# A nanobody against a bacterial lipoprotein

The starting design was a 121-residue nanobody modelled against several strands and neighbouring loops of a bacterial lipoprotein. All structures and binding outcomes here came from prediction, and none was measured.

Target sequence: MNRWLKPLAAVAMSAGLLTACATPNASVEIQGEVWFKERIALPPQAVLSVQIQDVSKMDAPAVVLAAFERDDVTTPAPFGFVIPRDQFEAGHTYSVGAKITLDGKLMFINTQSYPIDLGDSAPISVLVQRVGG

Starting nanobody: QVQLVESGGGLVQAGGSLRLSCAASGFDFDNYATHWYRQAPGKEREWVAAIFYGFTREHYADSVKGRFTISRDNAKNTVYLQMNSLKPEDTAVYYCNVRNVSPGGPRGSYWGQGTQVTVSS

Folding the sequences together gives this model.
Amino acid sequence: MNRWLKPLAAVAMSAGLLTACATPNASVEIQGEVWFKERIALPPQAVLSVQIQDVSKMDAPAVVLAAFERDDVTTPAPFGFVIPRDQFEAGHTYSVGAKITLDGKLMFINTQSYPIDLGDSAPISVLVQRVGG
Amino acid sequence: QVQLVESGGGLVQAGGSLRLSCAASGFDFDNYATHWYRQAPGKEREWVAAIFYGFTREHYADSVKGRFTISRDNAKNTVYLQMNSLKPEDTAVYYCNVRNVSPGGPRGSYWGQGTQVTVSS
């Protein structure tokens, strides 16, 4: 008698257990560092802004998925994002953008593309360049 | 003409050590980040360690922290991966990767051919 119920219970437990054990990560970790070549200290009120951007539409402003800002910045300045995987759409292009402002005035910005590969956990080295250089 | 040549792979018993080398030519170490990746049979390639240029900063995947050390010798134009306390799970082909950080470009610009590391239990 229990032999017939065992297959049903095993299937339910196996399906639940296999689903739990095989569940992909629900979040994507994106980490790296922002730096600049100049060997200077930033004023304490300078603000670093790092954004994860959807840049899929070349004629439209980037859509910001996640952002982080801080003052009192020393370089290399680490950043980290944990973003639900379902916020990334198939066929879309995502990029890291970074800038440093002082009293609202842009001082540094990345001038190079930093595309995000969701299958690659390597940290991203984001170089920002002085504006007006 | 960036060229990368990995060496130092081999067969080692669990708990042993190996030192991998990535000899580079045809590039200026200024503005390059250097990475090690590995690929085990039937698995996707995974990132292992990085050393950033501009200031020497080492980064490690959680699975290798405390066991592996990345370093760079600019005089020899060579990046190293010292692998200690090796486990059977470390068995893979190890690849050196140099990315062009300045000017910007596609991720993963240059790869070596890989070196096999086999850790026996």

Numbering runs sequentially along each chain and follows no antibody scheme. In the binder's CDR2, Phe52 lay against target Pro123, Ile124 and Ser125, and Phe55 against target Trp35 and Pro76, while Arg57 and His59 both engaged target Glu33. In the framework, Trp47 covered target Ala122 and Pro123, and Tyr37 hydrogen-bonded to target Asp120. In CDR3, Arg99 formed a salt bridge with that same aspartate, and Val101 made a backbone hydrogen bond to target Gln112.

Each trial made substitutions in the incumbent, the best binder up to that point, and was compared with it.

## CDR2 over the target strands

Trial 1 put asparagine in place of Gly54, which grazed target Trp35, and alanine in place of Arg57, which formed a salt bridge with target Glu33 and rested on target Pro76. The variant's affinity was estimated to be lower than the incumbent's. Asn54 found no lasting contact, and Ala57 hardly reached the glutamate. Losing the arginine's contacts without replacement was a likely cost, though the two substitutions were not separated.

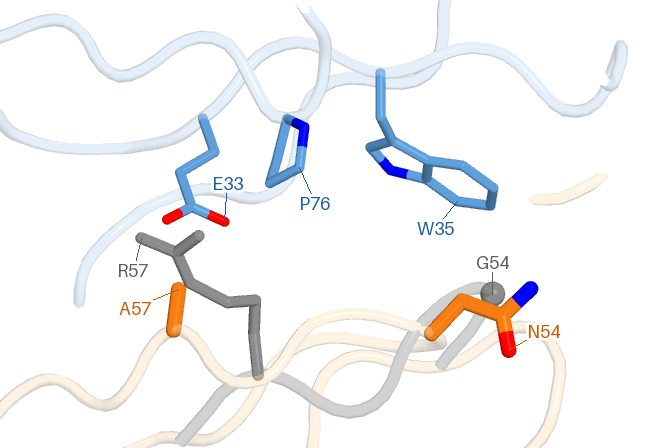
Alanine in place of Arg57 and asparagine in place of Gly54 near target Glu33, Trp35 and Pro76, with old side chains gray, new ones orange and target residues blue. Here and below, any dashes link polar atoms that lie close in one sampled model; the text counts only contacts that most of the models share.

Trial 2 put arginine in place of His59, which hydrogen-bonded to target Glu33 and lay against it and target Pro123. This yielded a binder predicted to grip less firmly than the incumbent. Arg59 kept the proline contact but lost the glutamate, despite their opposite charges. Binder Phe55 gained target Thr75 and binder Arg107 gained target Tyr114, while binder Phe52 left target Ile124. Hydrogen-bond geometry probably mattered more here than positive charge.

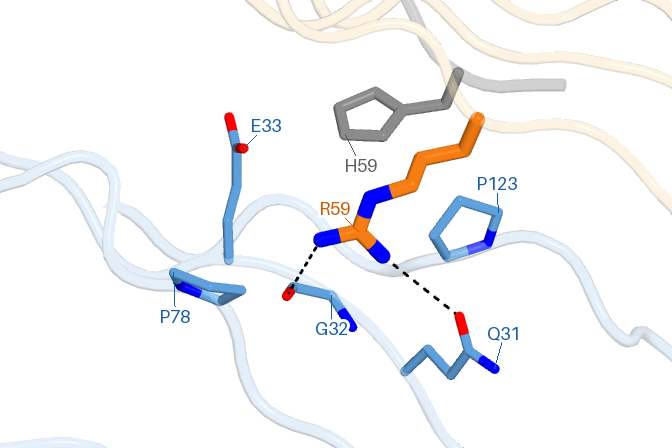
Arginine in place of His59, near target Glu33 and Pro123.

Trial 3 put tyrosine in place of Phe52, whose ring lay along target Pro123, Ile124 and Ser125. The predicted affinity trailed the incumbent's by a wide margin, and the variant could not be placed reliably on the target. Tyrosine adds only a hydroxyl, so the site may have lacked either room or a hydrogen-bond partner for it.

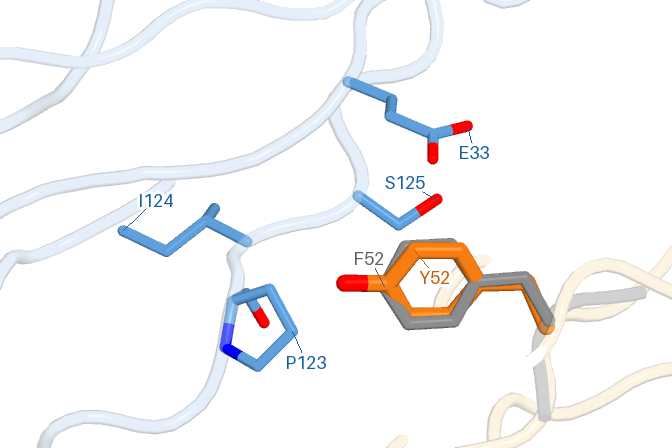
Tyrosine in place of Phe52, with target Glu33, Pro123, Ile124 and Ser125.

Trial 4 put threonine in place of Arg57, the salt-bridge partner of target Glu33 that also touched target Pro76. The variant's affinity was estimated to be higher than that of the starting design, and it became the incumbent. Thr57 sat against the glutamate and hydrogen-bonded to it, and binder Phe55 picked up target Thr75. The salt bridge thus appeared dispensable. A short hydroxyl side chain could plausibly satisfy the carboxylate, as alanine could not, while giving up less flexibility than arginine.

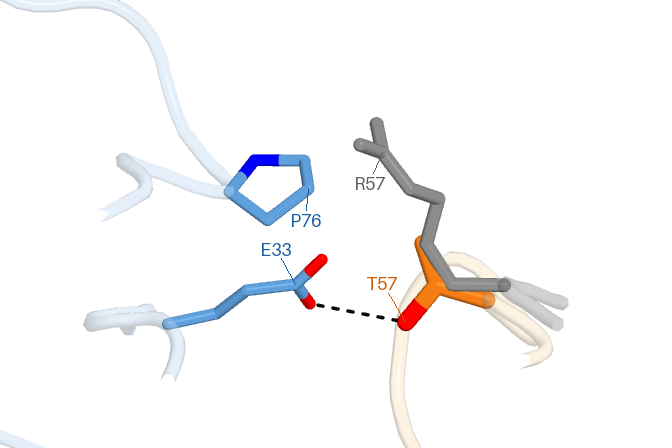
Threonine in place of Arg57, with target Glu33 and Pro76.

## Loop margins and the target's Glu33

Trial 5 put methionine in place of Thr34 and valine in place of Gly54, neither of which held a steady target contact in the incumbent. The pair yielded a binder expected to grip less firmly. Neither new side chain settled on the target, so the contacts did not explain the loss.

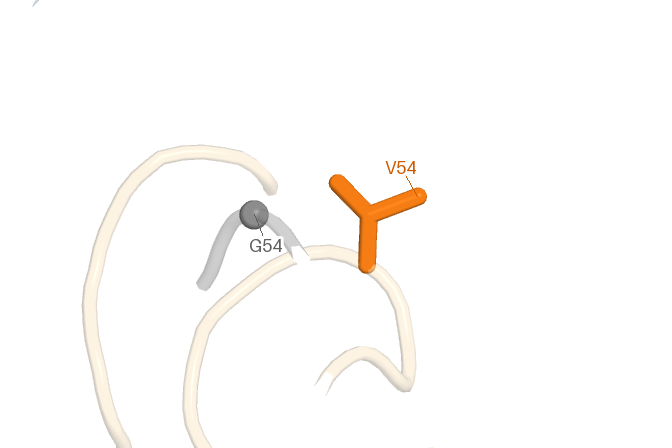
Valine in place of Gly54, with the old binder laid onto the new pose and no target residue near enough to draw.

Trial 6 combined valine in place of Gly54 with serine in place of Gly104, two glycines without persistent target contacts. The computed affinity trailed the incumbent's. The new residues also stayed unengaged, and binder Phe55 lost target Thr75. Every variant that replaced Gly54 had fared worse, which suggested that CDR2 benefited from glycine's backbone freedom, although that position was never changed alone.

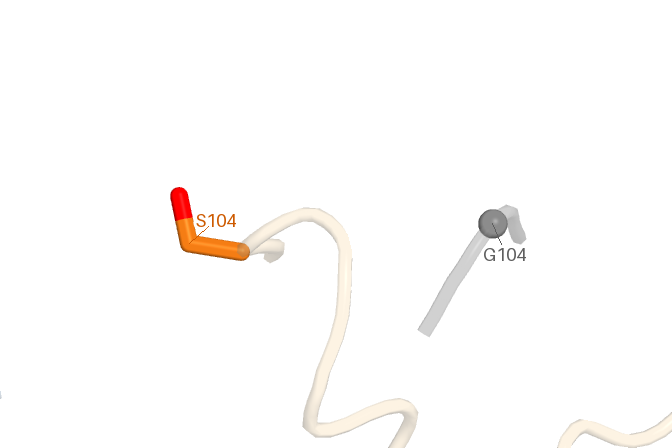
Serine in place of Gly104, with the old binder laid onto the new pose and no target residue near enough to draw.

Trial 7 put aspartate in place of His59, which hydrogen-bonded to target Glu33 and touched target Pro123. The variant's affinity was estimated to be far lower than the incumbent's, and no dependable bound arrangement emerged. The substitution probably replaced a hydrogen bond with repulsion between two carboxylates.

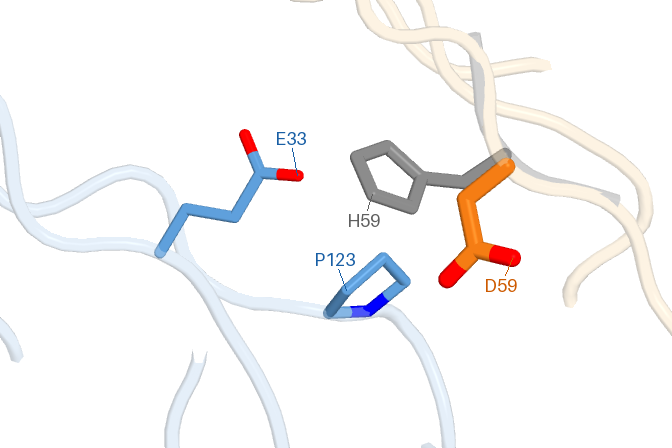
Aspartate in place of His59, laid onto the earlier design's pose beside target Glu33 and Pro123.

Trial 8 put asparagine in place of Ala33, which brushed target Ser125, and methionine in place of Thr34, which had no stable contact. These CDR1 substitutions yielded a binder predicted to grip more firmly than the incumbent, and both were carried forward with Thr57. Asn33 still only brushed the serine and Met34 remained unengaged, but binder Phe55 regained contact with target Trp35. The benefit may have been indirect, through the way CDR1 supported CDR2, and could not be assigned to either substitution alone.

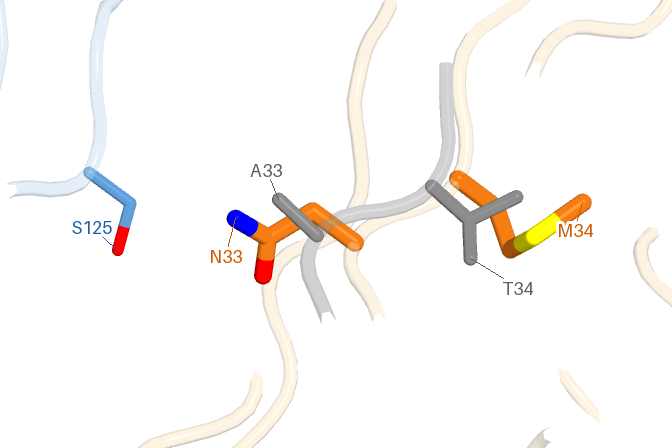
Asparagine in place of Ala33 and methionine in place of Thr34, with target Ser125.

## The CDR2 aromatics and CDR3 arginines

Trial 9 put tyrosine in place of Phe52, which now touched target Glu33 as well as Pro123 through Ser125, and histidine in place of Tyr53, which leaned on target Trp35. The modelled affinity fell far short of the incumbent's, and the binder's placement was uncertain. Tyr52 alone had done similar harm in trial 3, so little could be learned about His53.

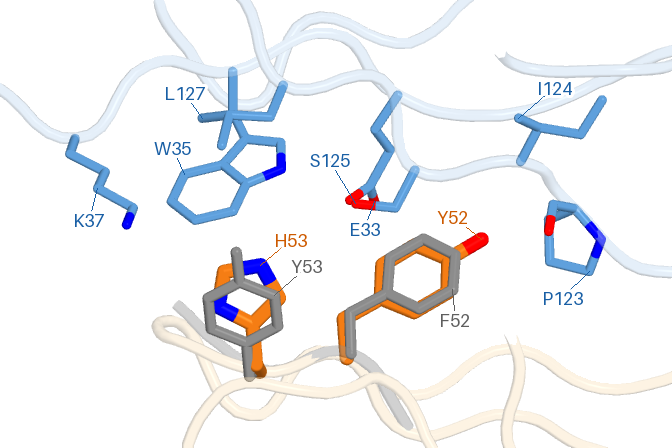
Tyrosine in place of Phe52 and histidine in place of Tyr53, laid onto the earlier pose near target Glu33, Trp35 and Pro123 through Ser125.

Trial 10 put glutamine in place of Phe52 and leucine in place of His59. Both original residues touched target Glu33 and Pro123. The variant's affinity was estimated to be far below the incumbent's, with no trustworthy model of the complex. A polar amide had replaced a nonpolar ring, and a hydrocarbon had replaced a hydrogen-bonding group, so either mismatch could have been responsible.

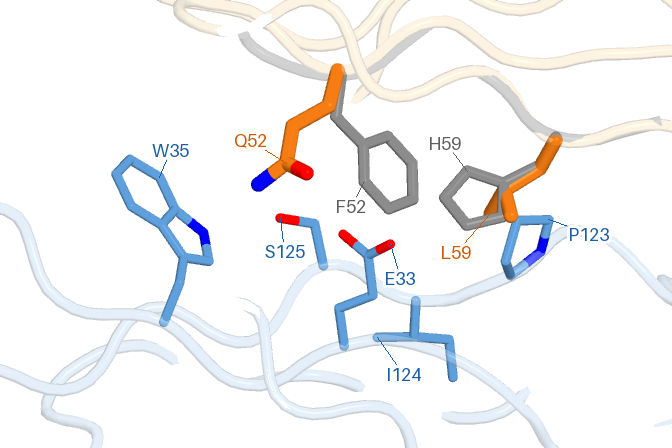
Glutamine in place of Phe52 and leucine in place of His59, laid onto the earlier pose near target Glu33 and Pro123 through Ser125.

Trial 11 put tryptophan in place of Phe52, over target Glu33 and Pro123 through Ser125, and tyrosine in place of Phe55, which sat among target Trp35, Arg39, Thr75 and Pro76. The resulting binder was predicted to grip much less firmly than the incumbent and took up no reliable position. Both residues stayed aromatic but grew larger and more polar, which suggested a close fit at one or both sites.

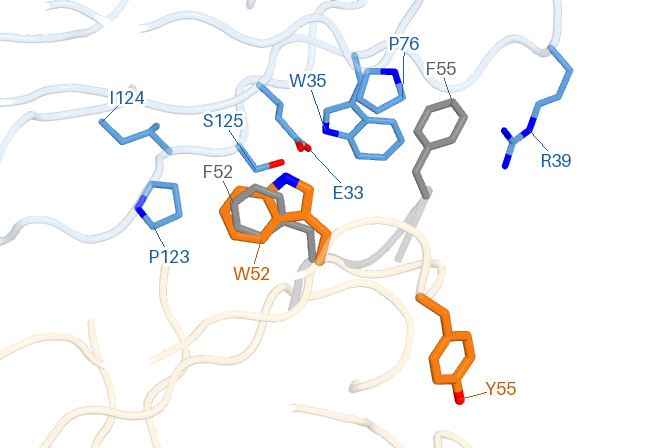
Tryptophan in place of Phe52 and tyrosine in place of Phe55, laid onto the earlier pose near target Trp35, Pro76 and Pro123 through Ser125.

Trial 12 put tyrosine in place of Arg99, the salt-bridge partner of target Asp120, and leucine in place of Arg107, which skimmed target Gln112. The predicted affinity trailed the incumbent's badly. Tyr99 made only glancing contact with target Ala122 and Pro123, and Leu107 held no steady contact. The lost salt bridge seemed the likelier cause, although both substitutions removed a positive charge.

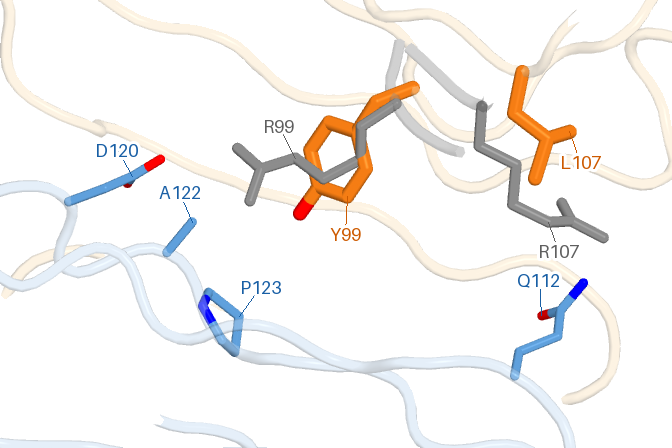
Tyrosine in place of Arg99 and leucine in place of Arg107, with target Gln112, Asp120, Ala122 and Pro123.

Trial 13 put serine in place of Phe52, the ring spanning target Glu33 and Pro123 through Ser125. The variant's affinity was estimated to be far lower than the incumbent's, and its binding mode was unresolved. Serine was probably too small and polar to cover the surface that phenylalanine had buried.

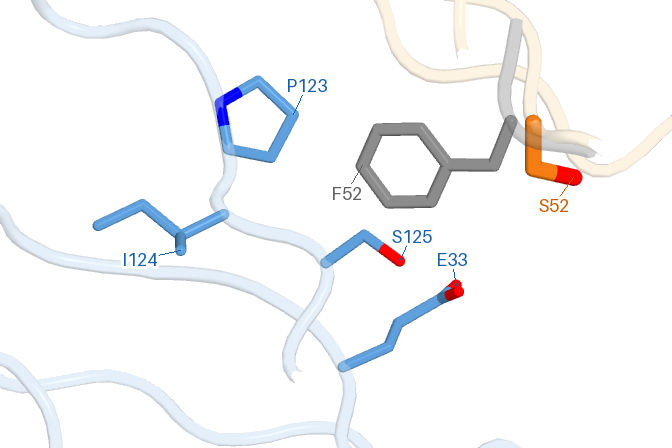
Serine in place of Phe52, laid onto the earlier pose with target Glu33, Pro123, Ile124 and Ser125.

Trial 14 put valine in place of Phe55, which contacted target Trp35, Arg39, Thr75 and Pro76, and tyrosine in place of Arg99, which paired with target Asp120. This yielded a binder expected to grip less firmly than the incumbent. Val55 retained only the tryptophan, and Tyr99 hydrogen-bonded to the aspartate. Reduced packing and the loss of the charge pair could both have contributed.

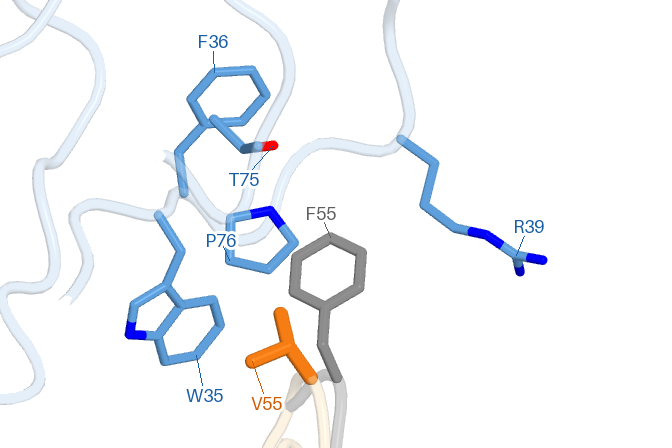
Valine in place of Phe55, with target Trp35, Arg39, Thr75 and Pro76.

Trial 15 put leucine in place of both Phe55, on the patch around target Trp35 and Pro76, and Thr57, which hydrogen-bonded to target Glu33. The computed affinity lagged far behind the incumbent's, and no convincing complex was obtained. Leucine offers neither a flat ring nor a hydroxyl, so both interactions may have suffered.

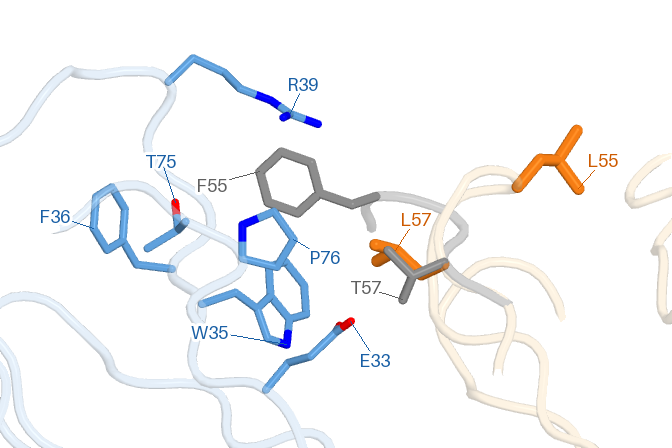
Leucine in place of both Phe55 and Thr57, laid onto the earlier pose near target Glu33, Trp35, Thr75 and Pro76.

Trial 16 put arginine in place of Phe52, against target Glu33 and Pro123 through Ser125, and tyrosine in place of Arg107, at the edge of target Gln112. The variant's affinity was estimated to be much lower than the incumbent's, and its position on the target was uncertain. Burying a charge at position 52 was a plausible cause, even with a glutamate nearby, and every other variant lacking Phe52 had fared similarly.

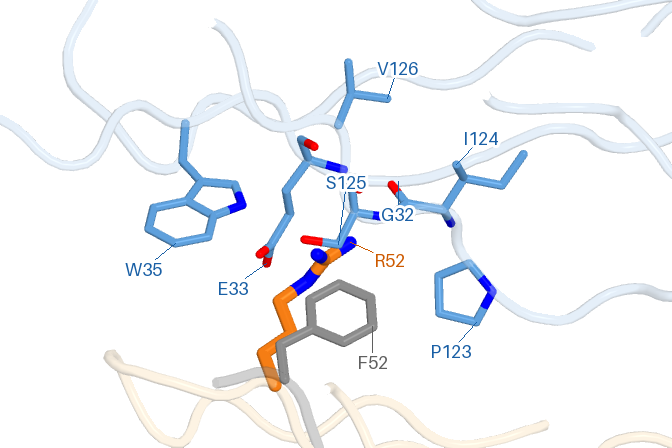
Arginine in place of Phe52, laid onto the earlier pose near target Glu33, Trp35 and Pro123 through Val126.

## Around the target's Asp120 and Trp35

Trial 17 put lysine in place of Arg99, which formed the salt bridge with target Asp120, and threonine in place of Val101, which by then had no steady contact. The pair yielded a binder predicted to grip more firmly, and it became the incumbent. Lys99 preserved the salt bridge, Thr101 lightly touched target Gln112, and binder Ala50 came to rest on target Pro123. Keeping the charge on a smaller group may have let the binder seat more closely, but neither substitution was tested alone.

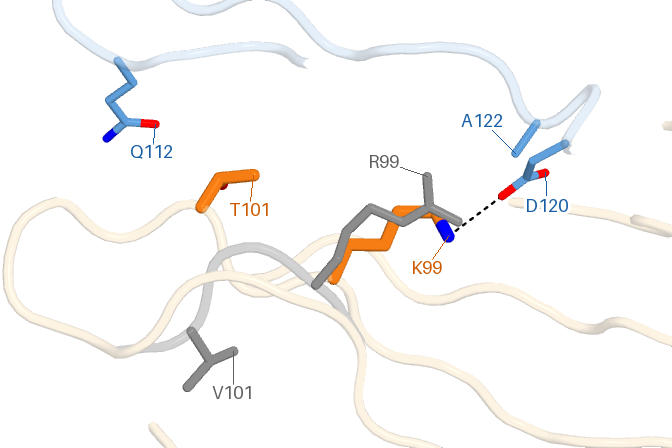
Lysine in place of Arg99 and threonine in place of Val101, with target Gln112, Asp120 and Ala122.

Trial 18 put phenylalanine in place of Tyr53, which rested on target Trp35. The predicted affinity fell far below the incumbent's. Phe53 kept the tryptophan contact and binder His59 gained packing against target Glu33, but binder Phe52 lost target Ile124, and binder Asp62 approached the like-charged target Glu29. These changes suggested an unfavorable shift of the binder, though the contacts did not show why removing a hydroxyl would cause it.

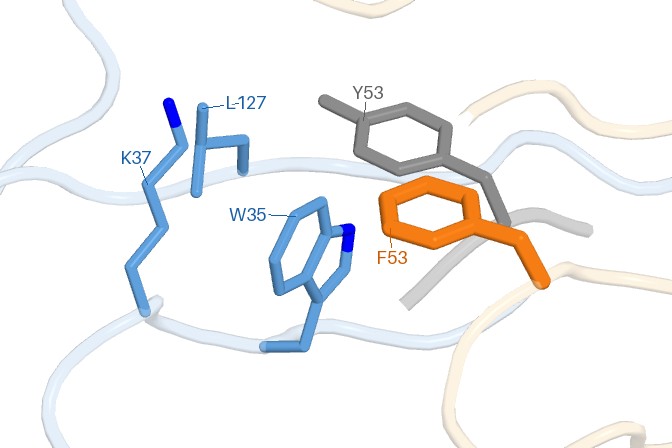
Phenylalanine in place of Tyr53, with target Trp35, Lys37 and Leu127.

## The whole interface

The best design was the one from trial 17, carrying Asn33, Met34, Thr57, Lys99 and Thr101. It was predicted to bind far better than the starting design, and its interface was modelled with confidence.

Final nanobody: QVQLVESGGGLVQAGGSLRLSCAASGFDFDNYNMHWYRQAPGKEREWVAAIFYGFTTEHYADSVKGRFTISRDNAKNTVYLQMNSLKPEDTAVYYCNVKNTSPGGPRGSYWGQGTQVTVSS

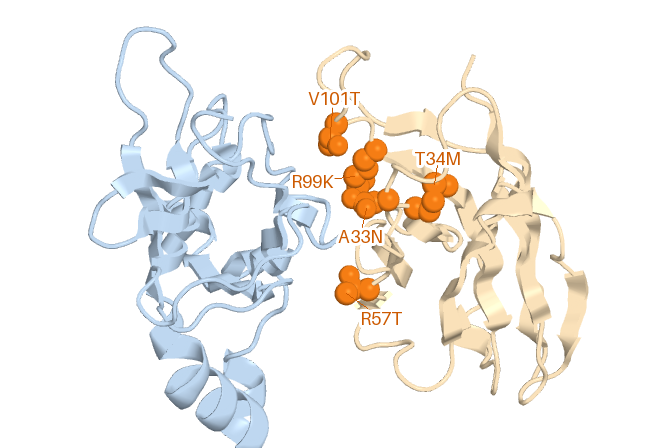
The final complex, with the target pale blue, the binder pale orange and side chains that differ from the start as orange spheres.

The predictions favored an aromatic CDR2, most clearly phenylalanine at binder position 52, over target Glu33 and Pro123 through Ser125. They also favored tyrosine at 53 against target Trp35 and, on the evidence of paired substitutions only, phenylalanine at 55 against target Trp35, Thr75 and Pro76.

The target's two contacted acids called for different partners. Glu33 was best served by hydrogen bonds from binder Thr57 and His59, whereas Asp120 appeared to prefer a positive residue at binder position 99, lysine in the best design. Framework Tyr37 and Trp47 held the target loop from Asp120 to Pro123 but were never varied.

The predictions argued against replacing Phe52, even with another aromatic, against removing the hydroxyl of Tyr53, and against arginine or aspartate at 59. Less directly, they disfavored replacing Gly54, putting aliphatic side chains at 55 or 57, and giving up the charge at 99.